Scientist: The target is Mediator of RNA polymerase II transcription subunit 31, from Cryptosporidium.

Target sequence: MLSEGESELLIEDENPIARFSLELEFVQCLSNPDYLQWLSKEGYFEDESFVNYLKYLLYWCEFPYVKYISYPHCIKMLRLLQIEDFRKNLSKEEVIQIIREQQTYQWIYSDIKKEHLKL

Starting minibinder sequence: NPLSEKEIKEKLEELKKRVEEKFPGEKEIKELFLIHLEVAINYALSQGDYEKATEFVKEFEKQLN

Co-folded model of the target and the binder:
């Protein structure tokens, strides 16, 4: 589905700047392994409304919204979070630790990081 | 000055009510707004970051105006 804000704009677009900023901040938090761990421990990955919200946010992966992303890891994380088995694995401390370690290696390419998230 | 945890939780419940009032009968839009504001504010509270939680309250209030 093209995401040029069509679903967001159904709400009459009264405060698009505030909504844009809030969603952008949320998406970028997904690069934070401590945040992912908290979401898992609170049960949000088993909450259908939250999983649907993650699917809604997929429009940040596409032009023009993707160009506002400061932390590219959050885009790859958002895509991985669409996979149920990945969400389940985030309850495992070793998975969170792998994500932390990969995010400290600034020069590591994203393809290599994807291979390291296997369990 | 940041709001207290109690004040933030009261504002969270007020924000939920405002979402319900603003989008009557628009179930999908309401659920998106509700889950976003709940997660953002509750995470900030869980970290003890009352300044950030207060910021979220103010930003969501603007979004619902």
């Amino acid at each position: 589905m093209l995401s040029e804000g069509e679903s967001e704009l159904l709400i009459e677009d009264e405060n698009p700047i505030a909504r844009f900023s809030l969603e952008l901040e949320f998406v970028q938090c997904l690069s934070n392994p401590d945040y992912l761990q908290w979401l898992s421990k609170e049960g949000y990955f088993e909450d259908e409304s939250f999983v649907n919200y993650l699917k809604y946010l997929l429009y940040w992966c596409e032009f023009p919204y993707v160009k506002y992303i400061s932390y590219p890891h959050c885009i790859k994380m958002l895509r991985l979070l669409q996979i149920e088995d990945f969400r389940k694995n985030l309850s495992k401390e070793e998975v969170i630790q792998i994500i932390r370690e990969q995010q400290t290696y600034q020069w590591i390419y994203s393809d290599i990081k994807k291979e390291h998230l296997k369990l | 000055n940041p709001l207290s945890e109690k004040e933030i939780k009261e504002k969270l419940e007020e924000l939920k009510k405002r979402v319900e009032e603003k989008f009557p009968g628009e179930k999908e839009i309401k659920e998106l707004f509700l889950i976003h504001l709940e997660v953002a504010i509750n995470y900030a509270l869980s970290q003890g970051d009352y300044e950030k939680a207060t910021e979220f309250v103010k930003e969501f209030e603007k979004q619902l105006n």

Colleague: The structures and outcomes we discuss all come from computation, not from measurement.

Scientist: What would you expect from changing the binder's Gln63 to Asn?

Colleague: Expect much weaker binding. Gln63, in helix 3, rests against the target's Arg19, whereas the Asn design has no reliably predicted placement. Asn keeps the amide but is one carbon shorter, so reach may matter here. The starting design remains the incumbent, the best so far.

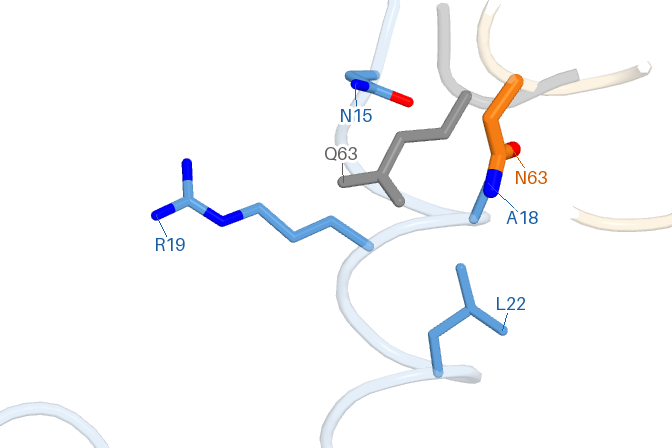
Binder Gln63 to Asn, with the old side chain in gray, the new one in orange, and target Asn15, Ala18, Arg19 and Leu22 in blue. The close-ups each come from a single predicted structure, whose polar contacts are dashed; the text follows the consensus of the predictions, so the two can differ.

Scientist: Is the design with His36 to Tyr better, worse or the same as the incumbent?

Colleague: Far worse, by prediction. His36, in helix 2, nestles among the target's Leu22, Glu23, Phe26 and Tyr53, hydrogen bonding to Tyr53 and to the backbone of Leu22. The Tyr design cannot be placed with confidence. Its larger ring probably cannot reproduce those bonds in the same space.

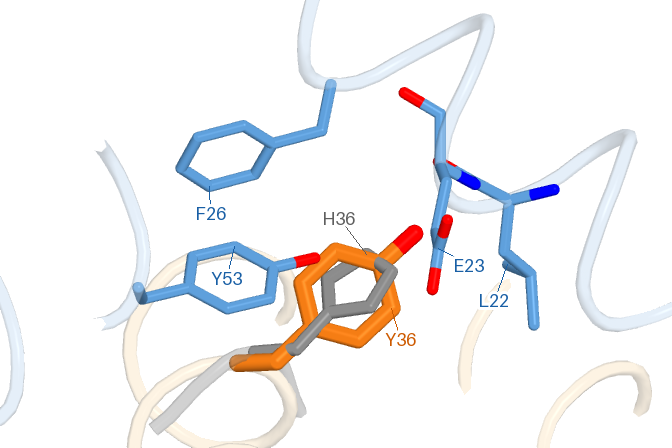
Binder His36 to Tyr, overlaid on the incumbent's pose, with target Leu22, Glu23, Phe26 and Tyr53.

Scientist: Does His36 to Met make this a weaker binder?

Colleague: Yes, it is predicted to be much weaker, and how it sits on the target becomes uncertain. Met is flexible and suits greasy neighbours, but it cannot replace the hydrogen bonding of histidine's ring nitrogens. That suggests bulk is not the only issue at this position.

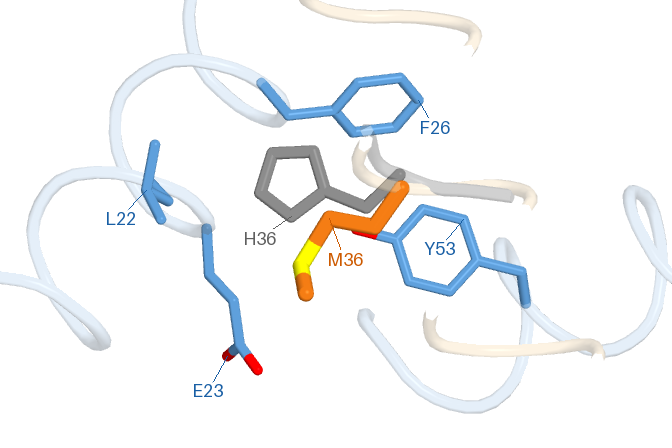
Binder His36 to Met, with target Leu22, Glu23, Phe26 and Tyr53.

Scientist: Does the binder lose or gain affinity with Ile35 to Met?

Colleague: It loses a great deal of predicted affinity. Ile35, in helix 2, fits against an aromatic cluster formed by the target's Tyr44, Phe50 and Tyr53. No dependable arrangement emerges with Met. Both residues are hydrophobic, so I infer that the compact, branched shape of Ile matters too.

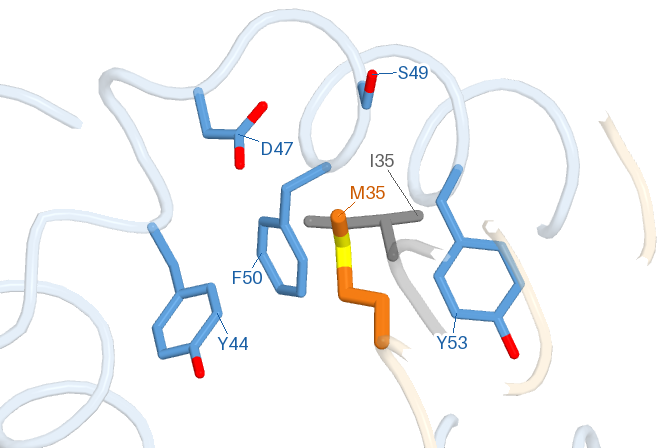
Binder Ile35 to Met, with target Tyr44, Phe50 and Tyr53.

Scientist: Good or bad for binding: His36 to Leu?

Colleague: Very bad, in the prediction, with no trustworthy pose. Leu offers a hydrophobic surface to the target's Leu22 and Phe26, but nothing to bond with the backbone or with Tyr53. As with Tyr and Met, the likely problem is losing a small ring that both packs and hydrogen bonds.

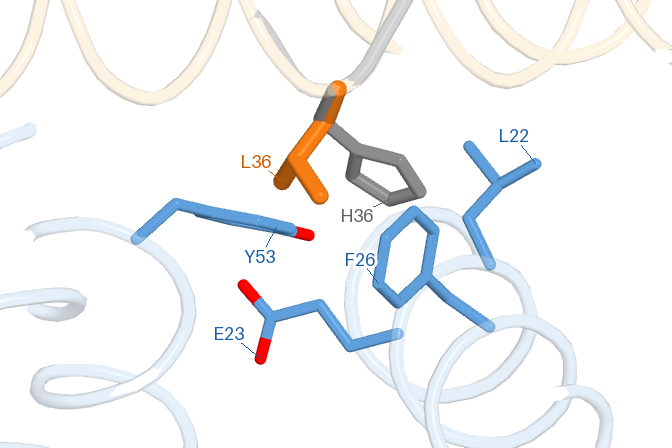
Binder His36 to Leu, overlaid on the incumbent's pose, with target Leu22, Glu23, Phe26 and Tyr53.

Scientist: What should I expect if the binder takes Ile35 to Tyr?

Colleague: Expect far weaker binding. The fit of Ile against the target's aromatic cluster gives way to an uncertain complex. Aromatic rings can pack well together, but they need room and the proper angle, and this site may offer Tyr neither.

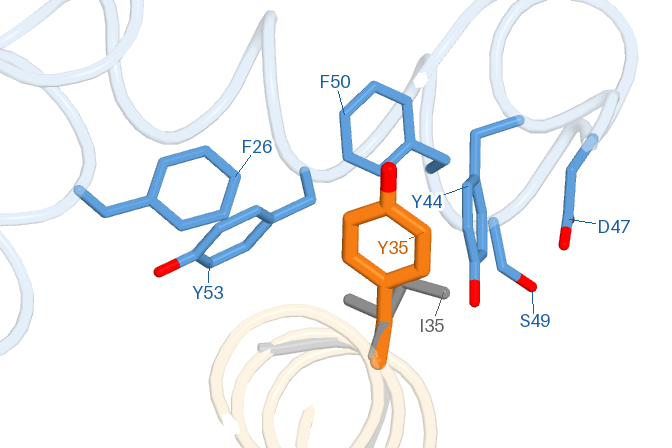
Binder Ile35 to Tyr, overlaid on the incumbent's pose, with target Phe26, Tyr44, Phe50 and Tyr53.

Scientist: How does Phe56 to Trp compare with the incumbent: better, worse or the same?

Colleague: Much worse, as modelled. The binder's Phe56, in helix 3, lies against the target's Leu22 and Glu25. The Trp design has no settled position, so I cannot point to a particular clash, but the double ring may be too large for the space between the helices.

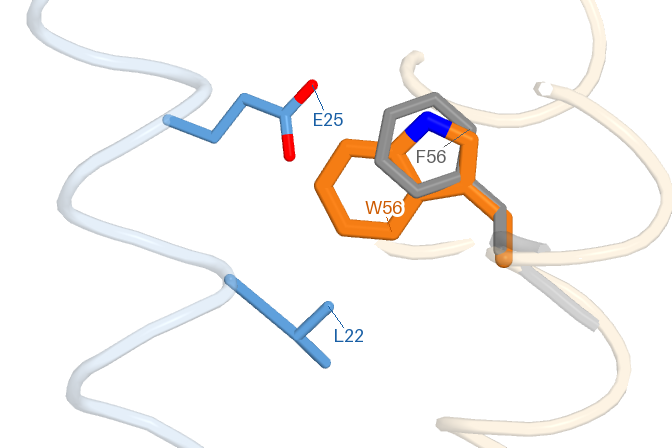
Binder Phe56 to Trp, with target Leu22 and Glu25.

Scientist: Does Ile35 to Gln weaken the binder?

Colleague: Yes, predicted binding falls sharply, and the docking is unreliable. Gln would put a polar amide where Ile meets the target's Tyr44, Phe50 and Tyr53. Burying an amide without hydrogen bond partners is costly, which could account for the loss.

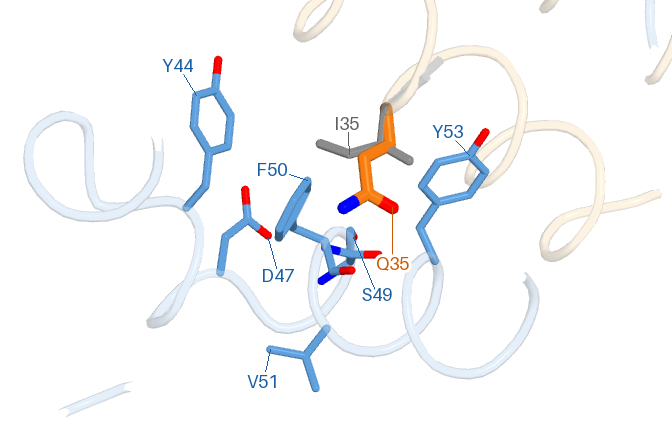
Binder Ile35 to Gln, overlaid on the incumbent's pose, with target Tyr44, Phe50 and Tyr53.

Scientist: Is affinity lost or gained with Ile35 to Thr?

Colleague: Predicted affinity is lost, by a wide margin, and again no clear binding mode appears. Thr branches next to the backbone as Ile does, but it is smaller and carries a hydroxyl. Branching alone seems insufficient: the target's aromatic cluster apparently also needs the size and nonpolar surface of Ile.

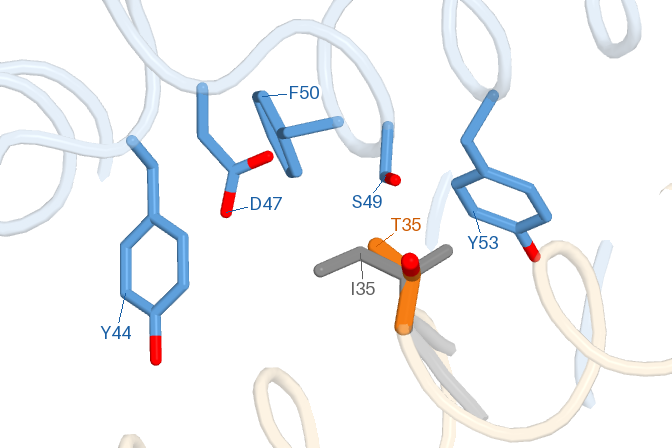
Binder Ile35 to Thr, overlaid on the incumbent's pose, with target Tyr44, Phe50 and Tyr53.

Scientist: Is changing the binder's Gln63 to His good or bad?

Colleague: Bad for predicted binding, though less so than Asn. Gln lies along the target's Arg19, while the placement of the His design is doubtful. A rigid ring may follow that long side chain less easily than flexible Gln does.

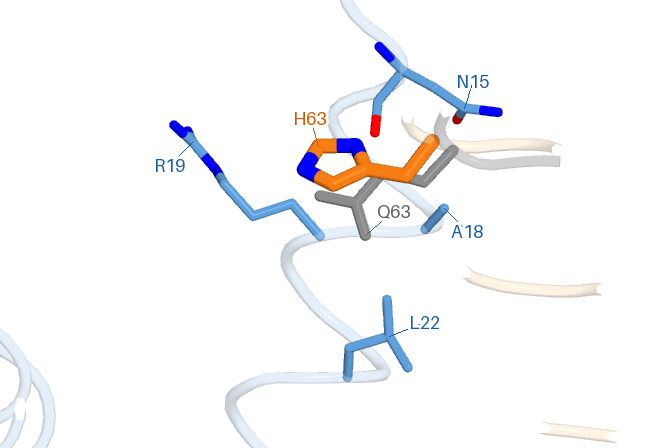
Binder Gln63 to His, with target Asn15, Ala18, Arg19 and Leu22.

Scientist: What would you expect from Asn65 to His?

Colleague: Expect weaker binding. Asn65 is the binder's last residue, just beyond helix 3, and only grazes the target's Glu14. With His, the complex is not confidently predicted. So faint an original contact does not explain the loss.

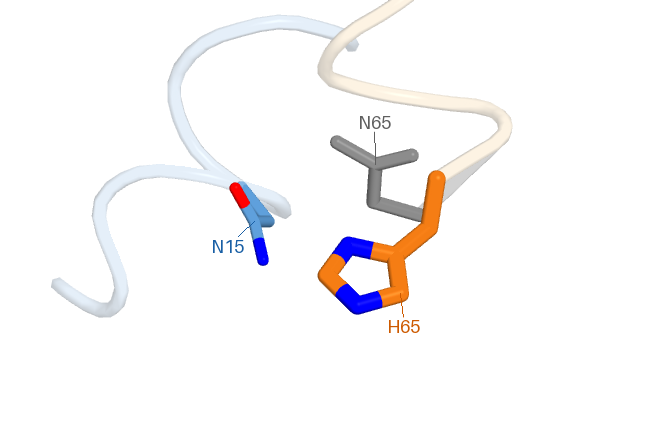
Binder Asn65 to His, with target Asn15.

Scientist: Is Glu59 to Gly better, worse or the same as the incumbent?

Colleague: Better, by prediction, and it becomes the new incumbent. Glu59, in helix 3, presses against the target's Leu22. Gly only brushes Ala18 and Leu22, while the binder's Gln63 gains contact with Leu22. Removing the side chain might let the helix settle differently, or ease repulsion with the binder's Glu55 one turn away. Gly usually destabilizes helices, so any benefit may depend on its surroundings.

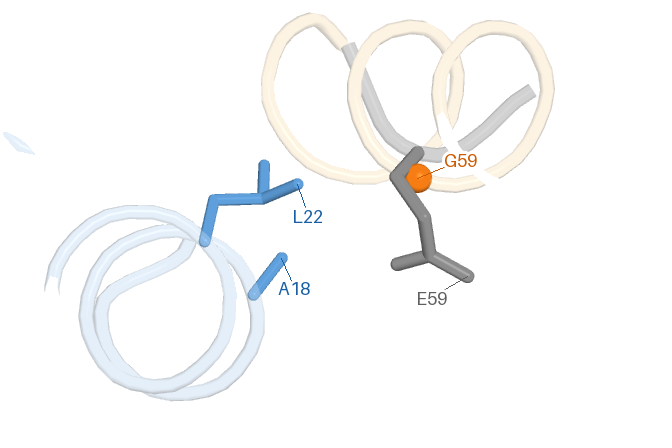
Binder Glu59 to Gly, with target Ala18 and Leu22.

Scientist: With Gly59 in place, does Glu55 to Arg make the binder weaker?

Colleague: No, it is predicted to be stronger. Glu55, in helix 3, has no consistent contact with the target. Arg forms a salt bridge with the target's Glu25, and the binder's Lys52 gives up its own bridge to that residue. Arg55 may be the better placed partner, and removing a negative charge near Glu25 may also help. The incumbent now carries Gly59 and Arg55.

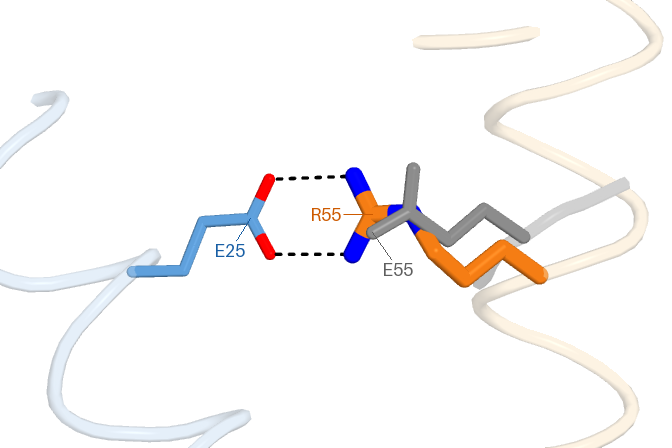
Binder Glu55 to Arg, with target Glu25.

Scientist: Does Glu31 to Asn lose or gain affinity relative to that incumbent?

Colleague: It loses heavily in the prediction. The binder's Glu31, in helix 2, makes only glancing contact with the target's Ser49, yet the Asn design lacks a dependable pose. The contacts do not account for an effect this large.

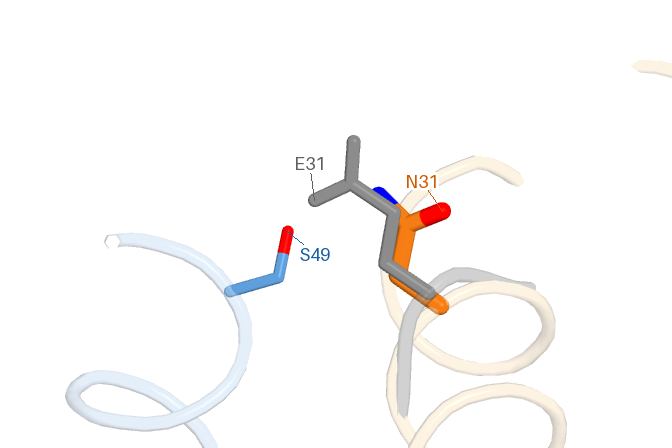
Binder Glu31 to Asn, with target Ser49.

Scientist: Good or bad for the binder: Gln63 to Phe?

Colleague: Very bad for computed binding. Phe still lies against the target's Arg19, as Gln does. Elsewhere, the binder's Lys62 loses its backbone hydrogen bond to the target's Asn15, and the binder's Ile35 gains contact with the target's Ser49. The bulky ring may shift how the binder sits, though these differences do not establish the cause.

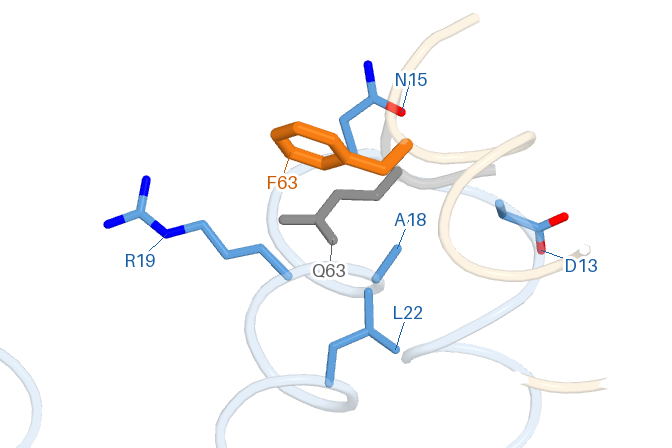
Binder Gln63 to Phe, with target Asp13, Asn15, Ala18, Arg19 and Leu22.

Scientist: What do you expect from changing the binder's Leu32 to Asn?

Colleague: Expect stronger binding. Leu32, in helix 2, sits against the target's Tyr53 and Tyr56, and Asn keeps both partners, so the contacts alone do not explain the gain. Tyrosines have polar as well as nonpolar character, and a small amide may suit them if the spot is partly exposed to water. Asn32 joins Arg55 and Gly59 in the incumbent.

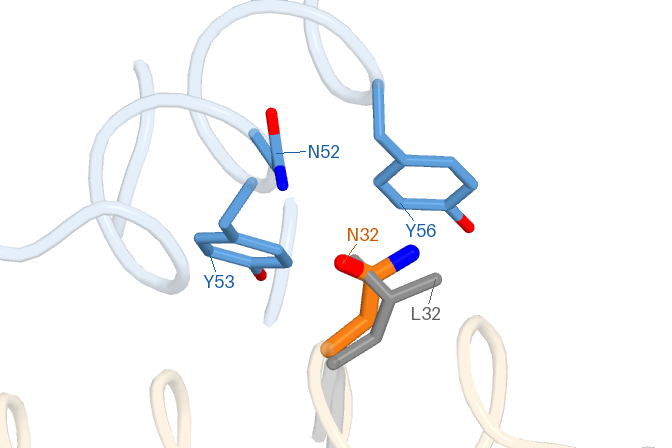
Binder Leu32 to Asn, with target Asn52, Tyr53 and Tyr56.

Scientist: Is the design with Tyr43 to Leu better, worse or the same?

Colleague: Far worse, as predicted. The binder's Tyr43, in helix 2, meets the target's Tyr35 and Trp38. Leu touches both as well, and the binder's Gln47 adds contact with Tyr35. Keeping the same neighbours does not guarantee the same fit: a broad, flat ring probably matches these aromatic residues better than a branched aliphatic chain.

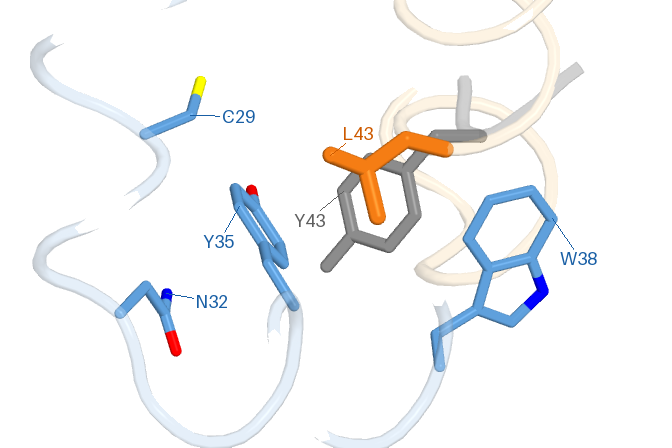
Binder Tyr43 to Leu, with target Cys29, Asn32, Tyr35 and Trp38.

Scientist: Does Gly59 to Glu, restoring the starting residue, weaken the binder?

Colleague: No, predicted binding is about unchanged, and the incumbent keeps Gly59. Glu regains its packing against the target's Leu22, where Gly only skims Ala18 and Leu22. The earlier advantage of Gly therefore seems to depend on context. Perhaps Glu59 is more comfortable beside the binder's Arg55 than beside Glu55, but position 32 has also changed, so that remains an inference.

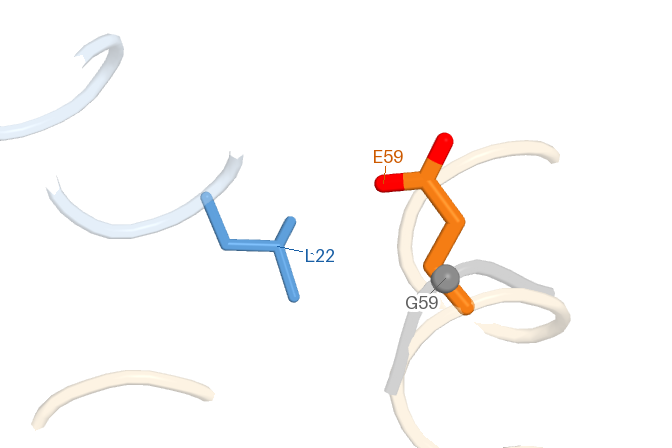
Binder Gly59 to Glu, with target Leu22.

Scientist: Which design is best overall?

Colleague: The one combining Leu32 to Asn, Glu55 to Arg and Glu59 to Gly. It is predicted to bind far better than the start, and its interface is modelled with confidence.

Final sequence: NPLSEKEIKEKLEELKKRVEEKFPGEKEIKENFLIHLEVAINYALSQGDYEKATRFVKGFEKQLN

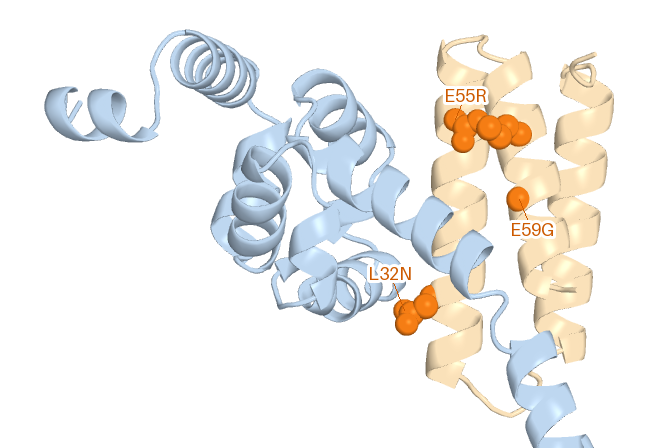
The whole final complex, with the target in pale blue, the binder in pale orange, and the side chains that differ from the start as orange spheres.

Scientist: What does this target want from a binder?

Colleague: The predictions favor a closely fitted helix 2. Position 35 prefers compact, hydrophobic Ile against the target's Tyr44, Phe50 and Tyr53. Position 36 prefers His, which packs while hydrogen bonding to the target's Tyr53 and Leu22 backbone. Position 43 prefers aromatic Tyr beside the target's Tyr35 and Trp38, and position 32 does better with polar Asn than with Leu. The binder's Val39 also meets the aromatic cluster, and its Asn42 and Ser46 meet the target's Trp38, though no change probes those positions.

On helix 3, the predictions favor positively charged Arg55 opposite the target's Glu25, Phe56 against its Leu22 and Glu25, and flexible Gln63 along its Arg19. The binder's Phe60 also covers Leu22 but is never varied. Position 59 accepts either Gly or Glu in the final setting.

They disfavor making binder position 35 longer, bulkier or polar, trading His36 for Tyr, Met or Leu, enlarging Phe56 to Trp, replacing Tyr43 with Leu, and shortening Gln63 or giving it a ring. They also warn against treating lightly contacting residues as free to change, since replacing the binder's Glu31 with Asn or its Asn65 with His costs predicted binding.